Mutational analysis of a minibinder against a Sulfurimonas heavy metal sensor

The target is a periplasmic heavy metal sensor from Sulfurimonas, possibly a single domain of it. Its site is mostly helical, with nonpolar patches bordered by basic residues. The binder is a helical protein of 63 residues. All structures and binding outcomes here come from computation, not experiment.

Target sequence: MKKTLLTLLTATMLLTGVSTLLNANQGDKAAKPFLIQGKLPHLTMMVKILWDDEDLALTPEQKTKLLTIRKHTMGTAKTLKIQIIKLENEVVKRSNENAKPASLKALVDDIAKLRAEATMVHLDCIYDTRMILSEDQLYVVE

Starting binder: MEFKSEEERLARKAFVKKAIDTLEEEVEEGFISESELYEKADALGLTESEVEDYLERRLEAAQ

The two are predicted to dock like this:
Amino acid sequence: MKKTLLTLLTATMLLTGVSTLLNANQGDKAAKPFLIQGKLPHLTMMVKILWDDEDLALTPEQKTKLLTIRKHTMGTAKTLKIQIIKLENEVVKRSNENAKPASLKALVDDIAKLRAEATMVHLDCIYDTRMILSEDQLYVVE
Amino acid sequence: MEFKSEEERLARKAFVKKAIDTLEEEVEEGFISESELYEKADALGLTESEVEDYLERRLEAAQ
Repeated sequence: MKKTLLTLLTATMLLTGVSTLLNANQGDKAAKPFLIQGKLPHLTMMVKILWDDEDLALTPEQKTKLLTIRKHTMGTAKTLKIQIIKLENEVVKRSNENAKPASLKALVDDIAKLRAEATMVHLDCIYDTRMILSEDQLYVVE
Repeated sequence: MEFKSEEERLARKAFVKKAIDTLEEEVEEGFISESELYEKADALGLTESEVEDYLERRLEAAQ
């Protein structure tokens, strides 16, 4: 499914520039901004995918709160990611210019702090989402 | 033809749209990888024909 799905879609849509799935690959995706990789759930993503699922059965009040959480999380993480990329590019540039490693420490420390902030944003999102959903609803999304 | 059958087909198409758009947003923003997108699509039960149909409709609508 994985490789075949994208390959089939690309071949089928070549004439019209099927770039939406491929456009998702053209965004700034150099590195995820988080420190913890692949072990934490992506609850806001699953909630959005299952927005109208009859088993999830989100109420209008829950939908309002969950949209607020998602907008904050995605927006904040995006801002942090942009800052991280900028600093990483500067480190790479100065390293390529043979800067002494000690002179790069402040930039590296700033990158670590931003990545920690992004990780906390993700953890806050998970916690806030769990507080809004019932145990039965959490079973659907987790 | 029952109205429920048509509603079920439209609901499935809406789900396929929602899932693909959401997965693409997550990849674009860098929160999941392209590989993770494919794994999640498969886990959600999206078929190749469902995705193909949606992308074709989306391309036609963009024209």

Initially, binder helix 1 lies against target M45, K48 and I49 and reaches R70, M74, K78 and K81. The following loop meets target F34 and H42, while helix 3 lies near the target's N-terminal segment. Each step modifies the best design so far and is compared with it.

Step 1. Y38F removes the hydroxyl from a helix 2 tyrosine that rests on target L6. Predicted binding is essentially unchanged, and the starting design is retained. In a shifted pose, the phenylalanine contacts target L5, L6 and L9, but binder V51 loses target L9, so gains and losses may cancel.

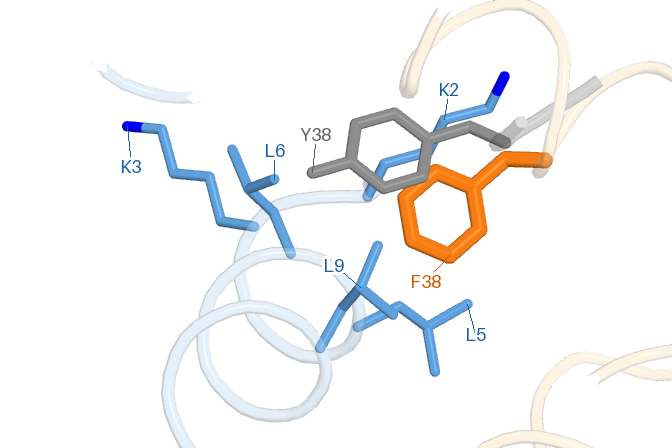
Y38F near target L5, L6 and L9, with the old side chain gray, the new one orange and target residues blue. Each close-up shows one of several predicted models, with close polar atoms joined by dashes; only those that persist from model to model count as bonds in the text.

Step 2. S33W replaces a loop serine that only grazes target K32. The variant scores far below the starting design and is dropped. The model cannot place it reliably, possibly because the bulky indole does not fit beside the target.

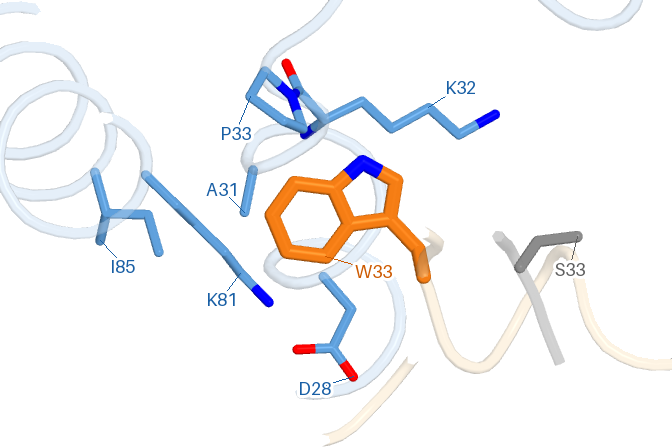
S33W with target D28, A31, K32 and P33.

Step 3. F31Y+L55F alters a loop phenylalanine that packs against target F34, M74 and A77, with a backbone hydrogen bond to H42, and a helix 3 leucine touching target L9. Predicted binding is much weaker, and both mutations are discarded. No dependable pose emerges. A hydroxyl may be unwelcome in the largely nonpolar pocket, but L55F could also be responsible.

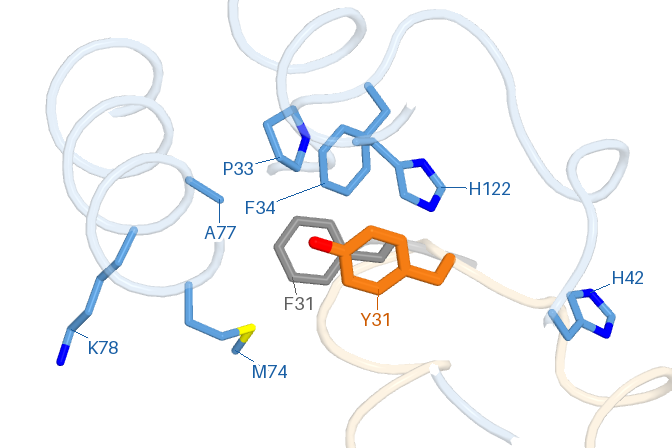
F31Y among target F34, H42, M74 and A77.

Step 4. E36S+E39Q neutralizes two helix 2 glutamates, the first salt-bridged to target K32 and the second just brushing target K2. The pair is expected to reduce affinity and is not kept. Its placement is uncertain; losing the salt bridge is a plausible cause, although neither mutation is tested alone.

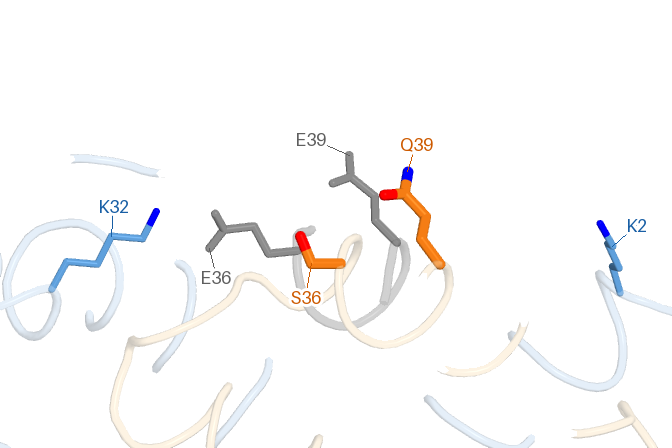
E36S+E39Q with target K2 and K32.

Step 5. E26Y replaces a helix 1 glutamate that lies on target M45 and forms a salt bridge with R70. Predicted binding is much stronger, making this the best design so far. The tyrosine packs against target M45 and M74 and hydrogen-bonds to T44 and the M45 backbone. As the pose shifts, binder E29 also pairs with target K81. An aromatic ring with a polar tip probably suits these methionines and nearby polar groups better than a carboxylate does.

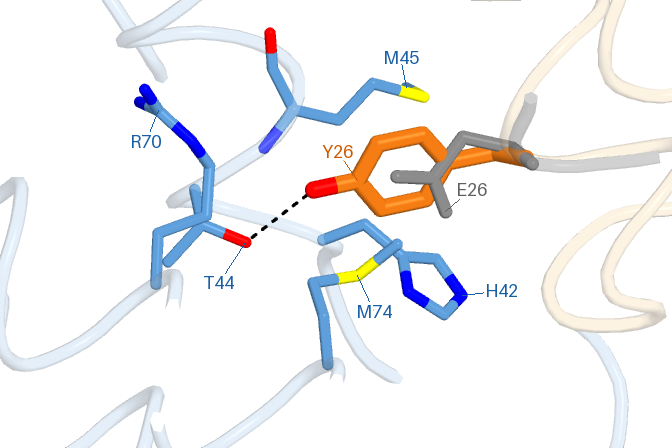
E26Y with target T44, M45, R70 and M74.

Step 6. T22D+F31I changes a helix 1 threonine touching target M45, K48 and I49, together with the loop phenylalanine set against target F34, M74 and A77. By the model, this variant is less likely to bind, and it is set aside. The aspartate forms a salt bridge with target K48 but leaves M45, and the isoleucine misses A77. The pose moves and binder Y26 loses its hydrogen bonds, which may outweigh the new ion pair. Either mutation could be the cause.

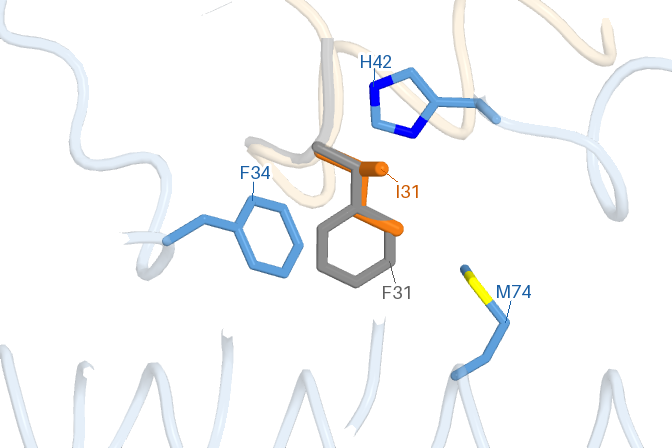
F31I with target F34, H42 and M74, the old binder overlaid on the new pose.

Step 7. S33T adds a methyl group to the loop serine at the margin of target K32. The mutation is predicted to be neutral and is not adopted. Despite a pose shift, threonine touches that lysine just as lightly, suggesting room for a small side chain but little to gain.

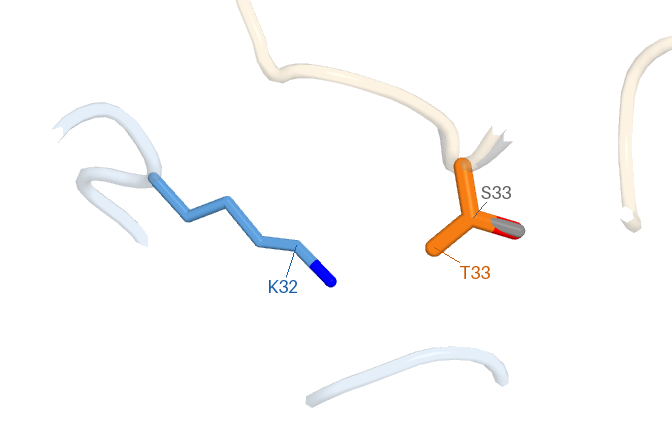
S33T beside target K32, the old binder overlaid on the new pose.

Step 8. L44R introduces a charge in helix 2, where leucine contacts target M46 and I49. It scores below the best design so far, so leucine stays. In an altered pose, the arginine keeps target M46 and hydrogen-bonds to the backbone of V140 and V141, but gives up I49. Those polar contacts apparently do not compensate for the lost nonpolar packing.

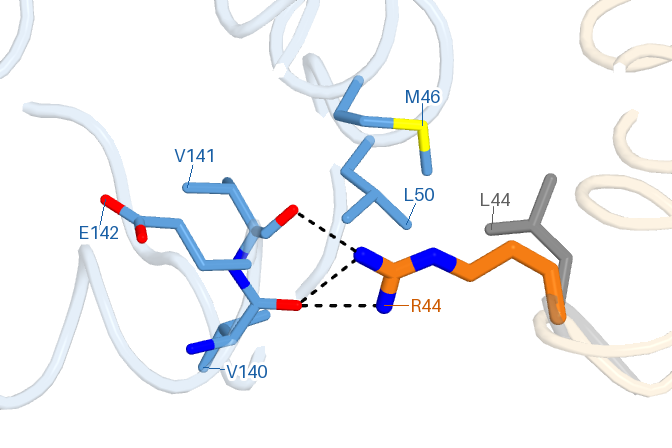
L44R with target M46, V140 and V141, the old binder overlaid on the new pose.

Step 9. E56A+L59A shortens two helix 3 residues, neither of which now contacts the target consistently. The pair is expected to enhance affinity and is carried forward with E26Y. The alanines make no stable contact either, so the contacts do not explain the gain. Alanine's preference for helices might contribute.

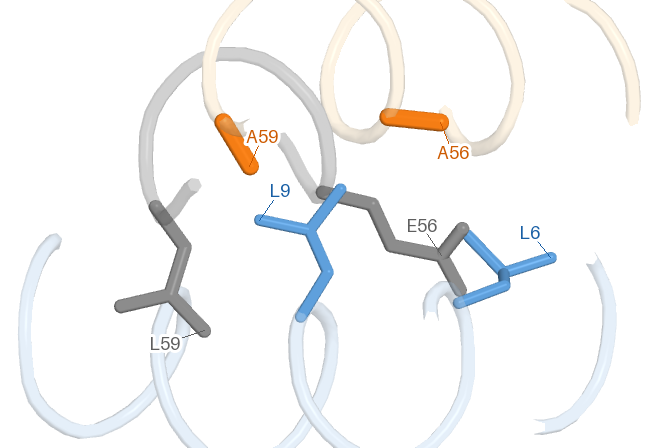
E56A+L59A with target L6 and L9, the old binder overlaid on the new pose.

Step 10. E29K reverses the charge of a helix 1 glutamate that packs on target K78 and engages K81 through a salt bridge and a backbone hydrogen bond. The change is predicted to be strongly deleterious and is rejected. In the shifted pose, the lysine touches target M74 and keeps the backbone bond, but the salt bridge is gone. Repulsion from target K78 and K81 is a likely factor.

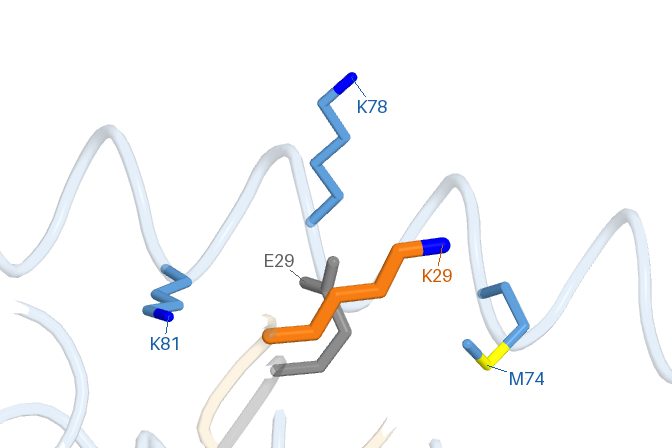
E29K with target M74, K78 and K81.

Step 11. K18R+E34Y changes a helix 1 lysine resting on target K48 and a helix 2 glutamate with no persistent target contact. Predicted binding is weaker, and neither mutation is retained. The arginine touches target I49 and forms a salt bridge with D52, while the tyrosine skims target D28. These contacts offer no clear reason for the decline.

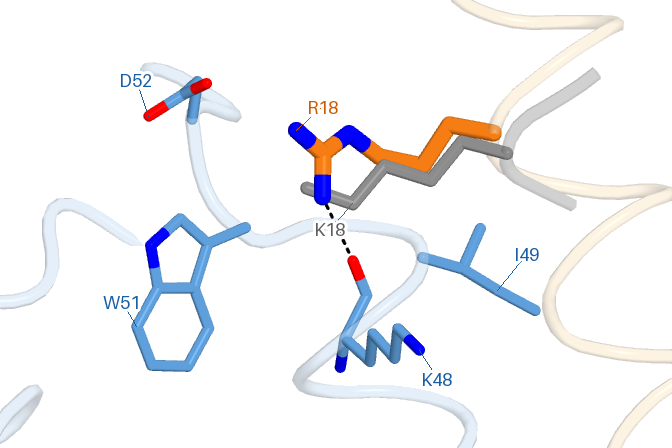
K18R with target K48, I49 and D52, the old binder overlaid on the new pose.

Step 12. T22L+E25Y enlarges two helix 1 residues: the threonine against target M45, K48 and I49, and a glutamate that touches target M74 and forms salt bridges with K48 and R70. The model finds the variant far less likely to bind, and it is abandoned. No reliable pose is obtained. Crowding at position 22, loss of the salt bridges, or both could account for this.

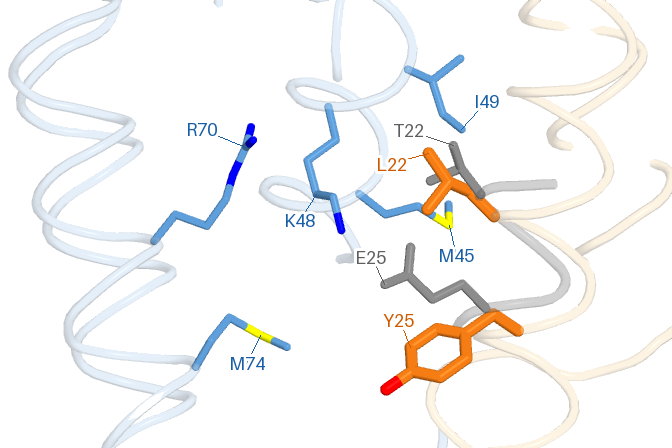
T22L+E25Y with target M45, K48, I49, R70 and M74.

Step 13. E29A truncates the glutamate that lies on target K78 and pairs with K81. It scores above the best design so far and takes its place. The alanine packs on target M74 and K78. The pose adjusts, and binder F31 gains packing on target H42, T73 and H122 while leaving P33; binder E25 loses its salt bridge to target R70. The K81 salt bridge thus appears dispensable. Unlike lysine, a small uncharged residue may let the neighboring loop settle more closely.

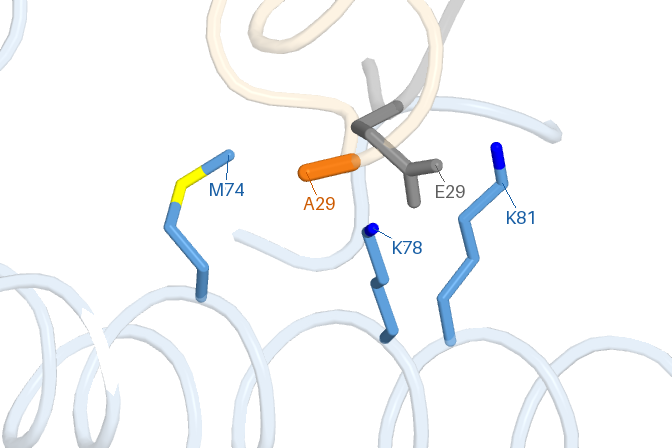
E29A with target M74, K78 and K81.

Step 14. K18R, now alone, replaces the lysine lying against target K48. Predicted binding stays about the same, so lysine remains. The arginine contacts target I49 and W51 and again pairs with D52, perhaps an even exchange. This points to E34Y as the liability in step 11, although the background has since changed.

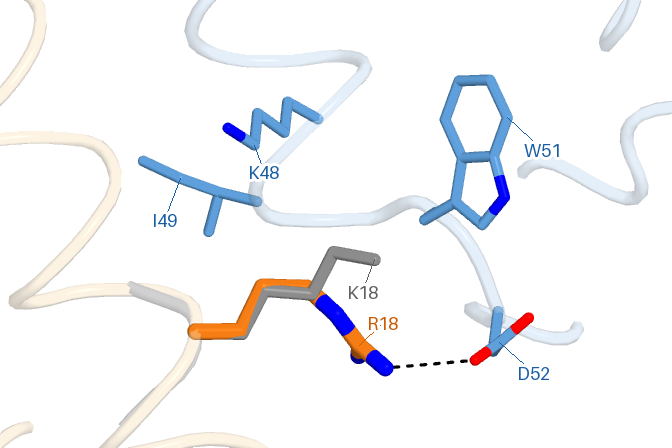
K18R with target K48, I49, W51 and D52, the old binder overlaid on the new pose.

Step 15. Y38W enlarges the helix 2 tyrosine, which now only brushes target L5 and L6. The variant scores level with the best design so far and is not taken up. Tryptophan covers target M1, L5, L6 and L9, and binder E34 gains a hydrogen bond to target T10. Extra contact with this N-terminal segment seems to count for little.

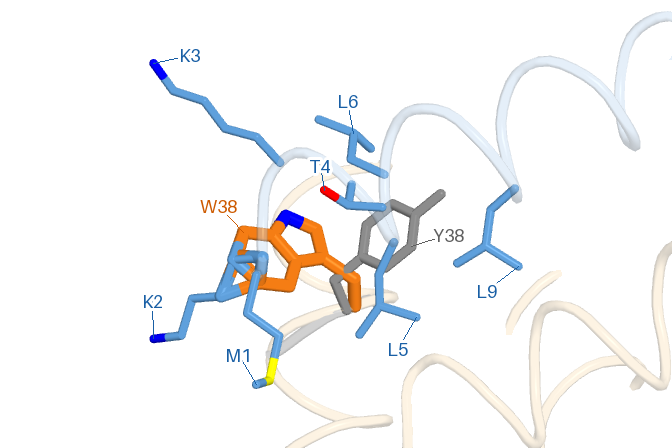
Y38W with target M1, L5, L6 and L9.

Step 16. E48K reverses a helix 3 charge in faint contact with target K2 and K3. No appreciable effect on affinity is expected, and glutamate is kept. The lysine has no lasting target contact, suggesting that the original proximity matters little.

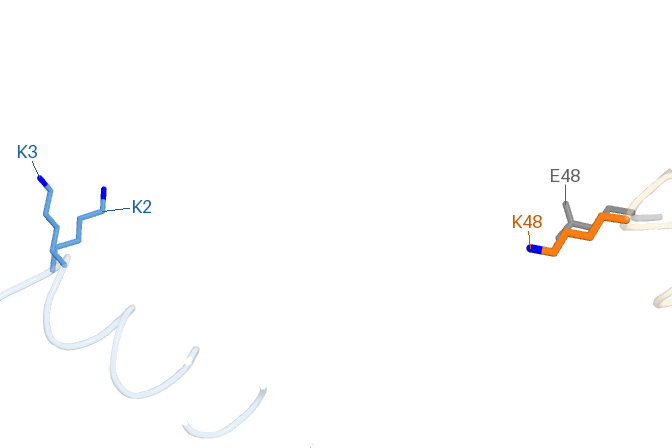
E48K with target K2 and K3.

Step 17. E52V substitutes valine for a helix 3 glutamate that has no regular contact with the target. The variant is about as likely to bind, by the model, and is not carried forward. Valine merely grazes target L9, probably burying too little surface to matter.

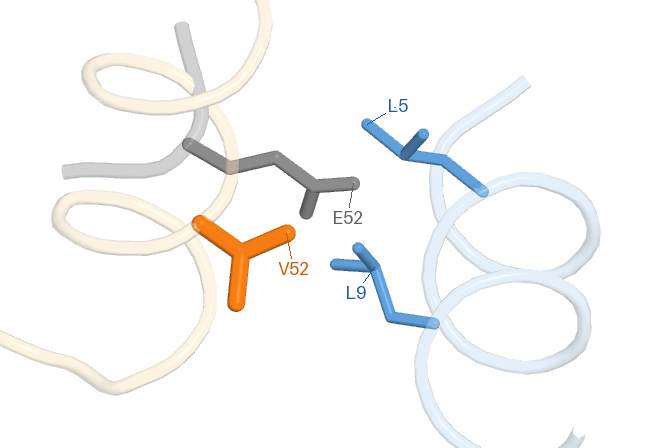
E52V with target L5 and L9.

Step 18. Y38F revisits, in the current background, the tyrosine lightly touching target L5 and L6. It is again predicted to be neutral, and tyrosine stays. Phenylalanine now rests on target M1, and binder E48 on target K2. Such variable contacts suggest a loosely defined edge of the interface.

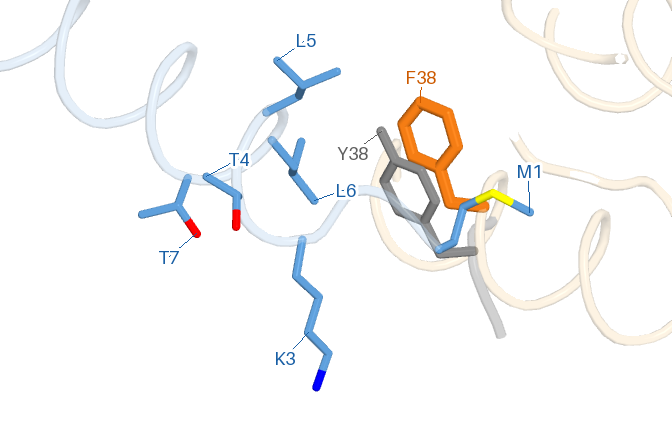
Y38F with target M1, L5 and L6.

The best design overall is that of step 13, carrying E26Y+E29A+E56A+L59A. Its predicted binding is much stronger than that of the starting design, and its interface is modelled with confidence.

Final binder: MEFKSEEERLARKAFVKKAIDTLEEYVEAGFISESELYEKADALGLTESEVEDYLARRAEAAQ

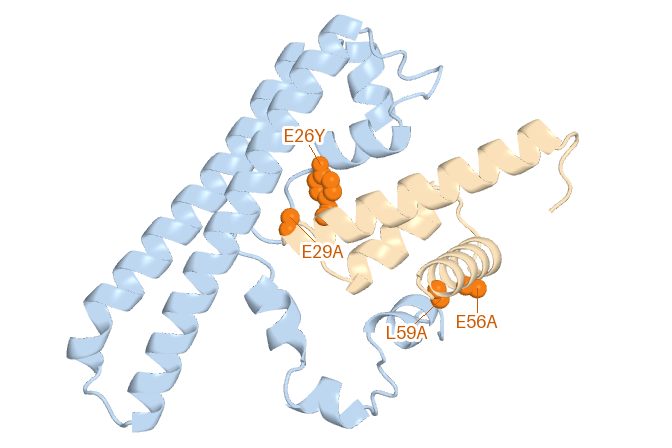
The final complex, with the target pale blue, the binder pale orange and side chains that differ from the start as orange spheres.

For this target, the predictions favor an interface carried by binder helix 1 and the following loop. Tyrosine at position 26 suits target M45 and M74 while hydrogen-bonding to T44, and a small uncharged residue at 29 suits M74 and K78. Binder F31 occupies the pocket formed by target F34, H42, T73, M74, A77 and H122. Binder F15, T22, L23, I32 and L44 cover target M45 and I49, while E25 and E36 pair with target K48 and K32. The case for keeping T22, E25, F31 and E36 rests on paired mutations, and F15, L23 and I32 are untested. Alanines at 56 and 59 are favored together, for unclear reasons.

The predictions argue against lysine at binder position 29, a bulky residue at 33 and arginine in place of the nonpolar L44. They give little reward for added contacts with the target's N-terminal segment, or for a new salt bridge at the rim of the site.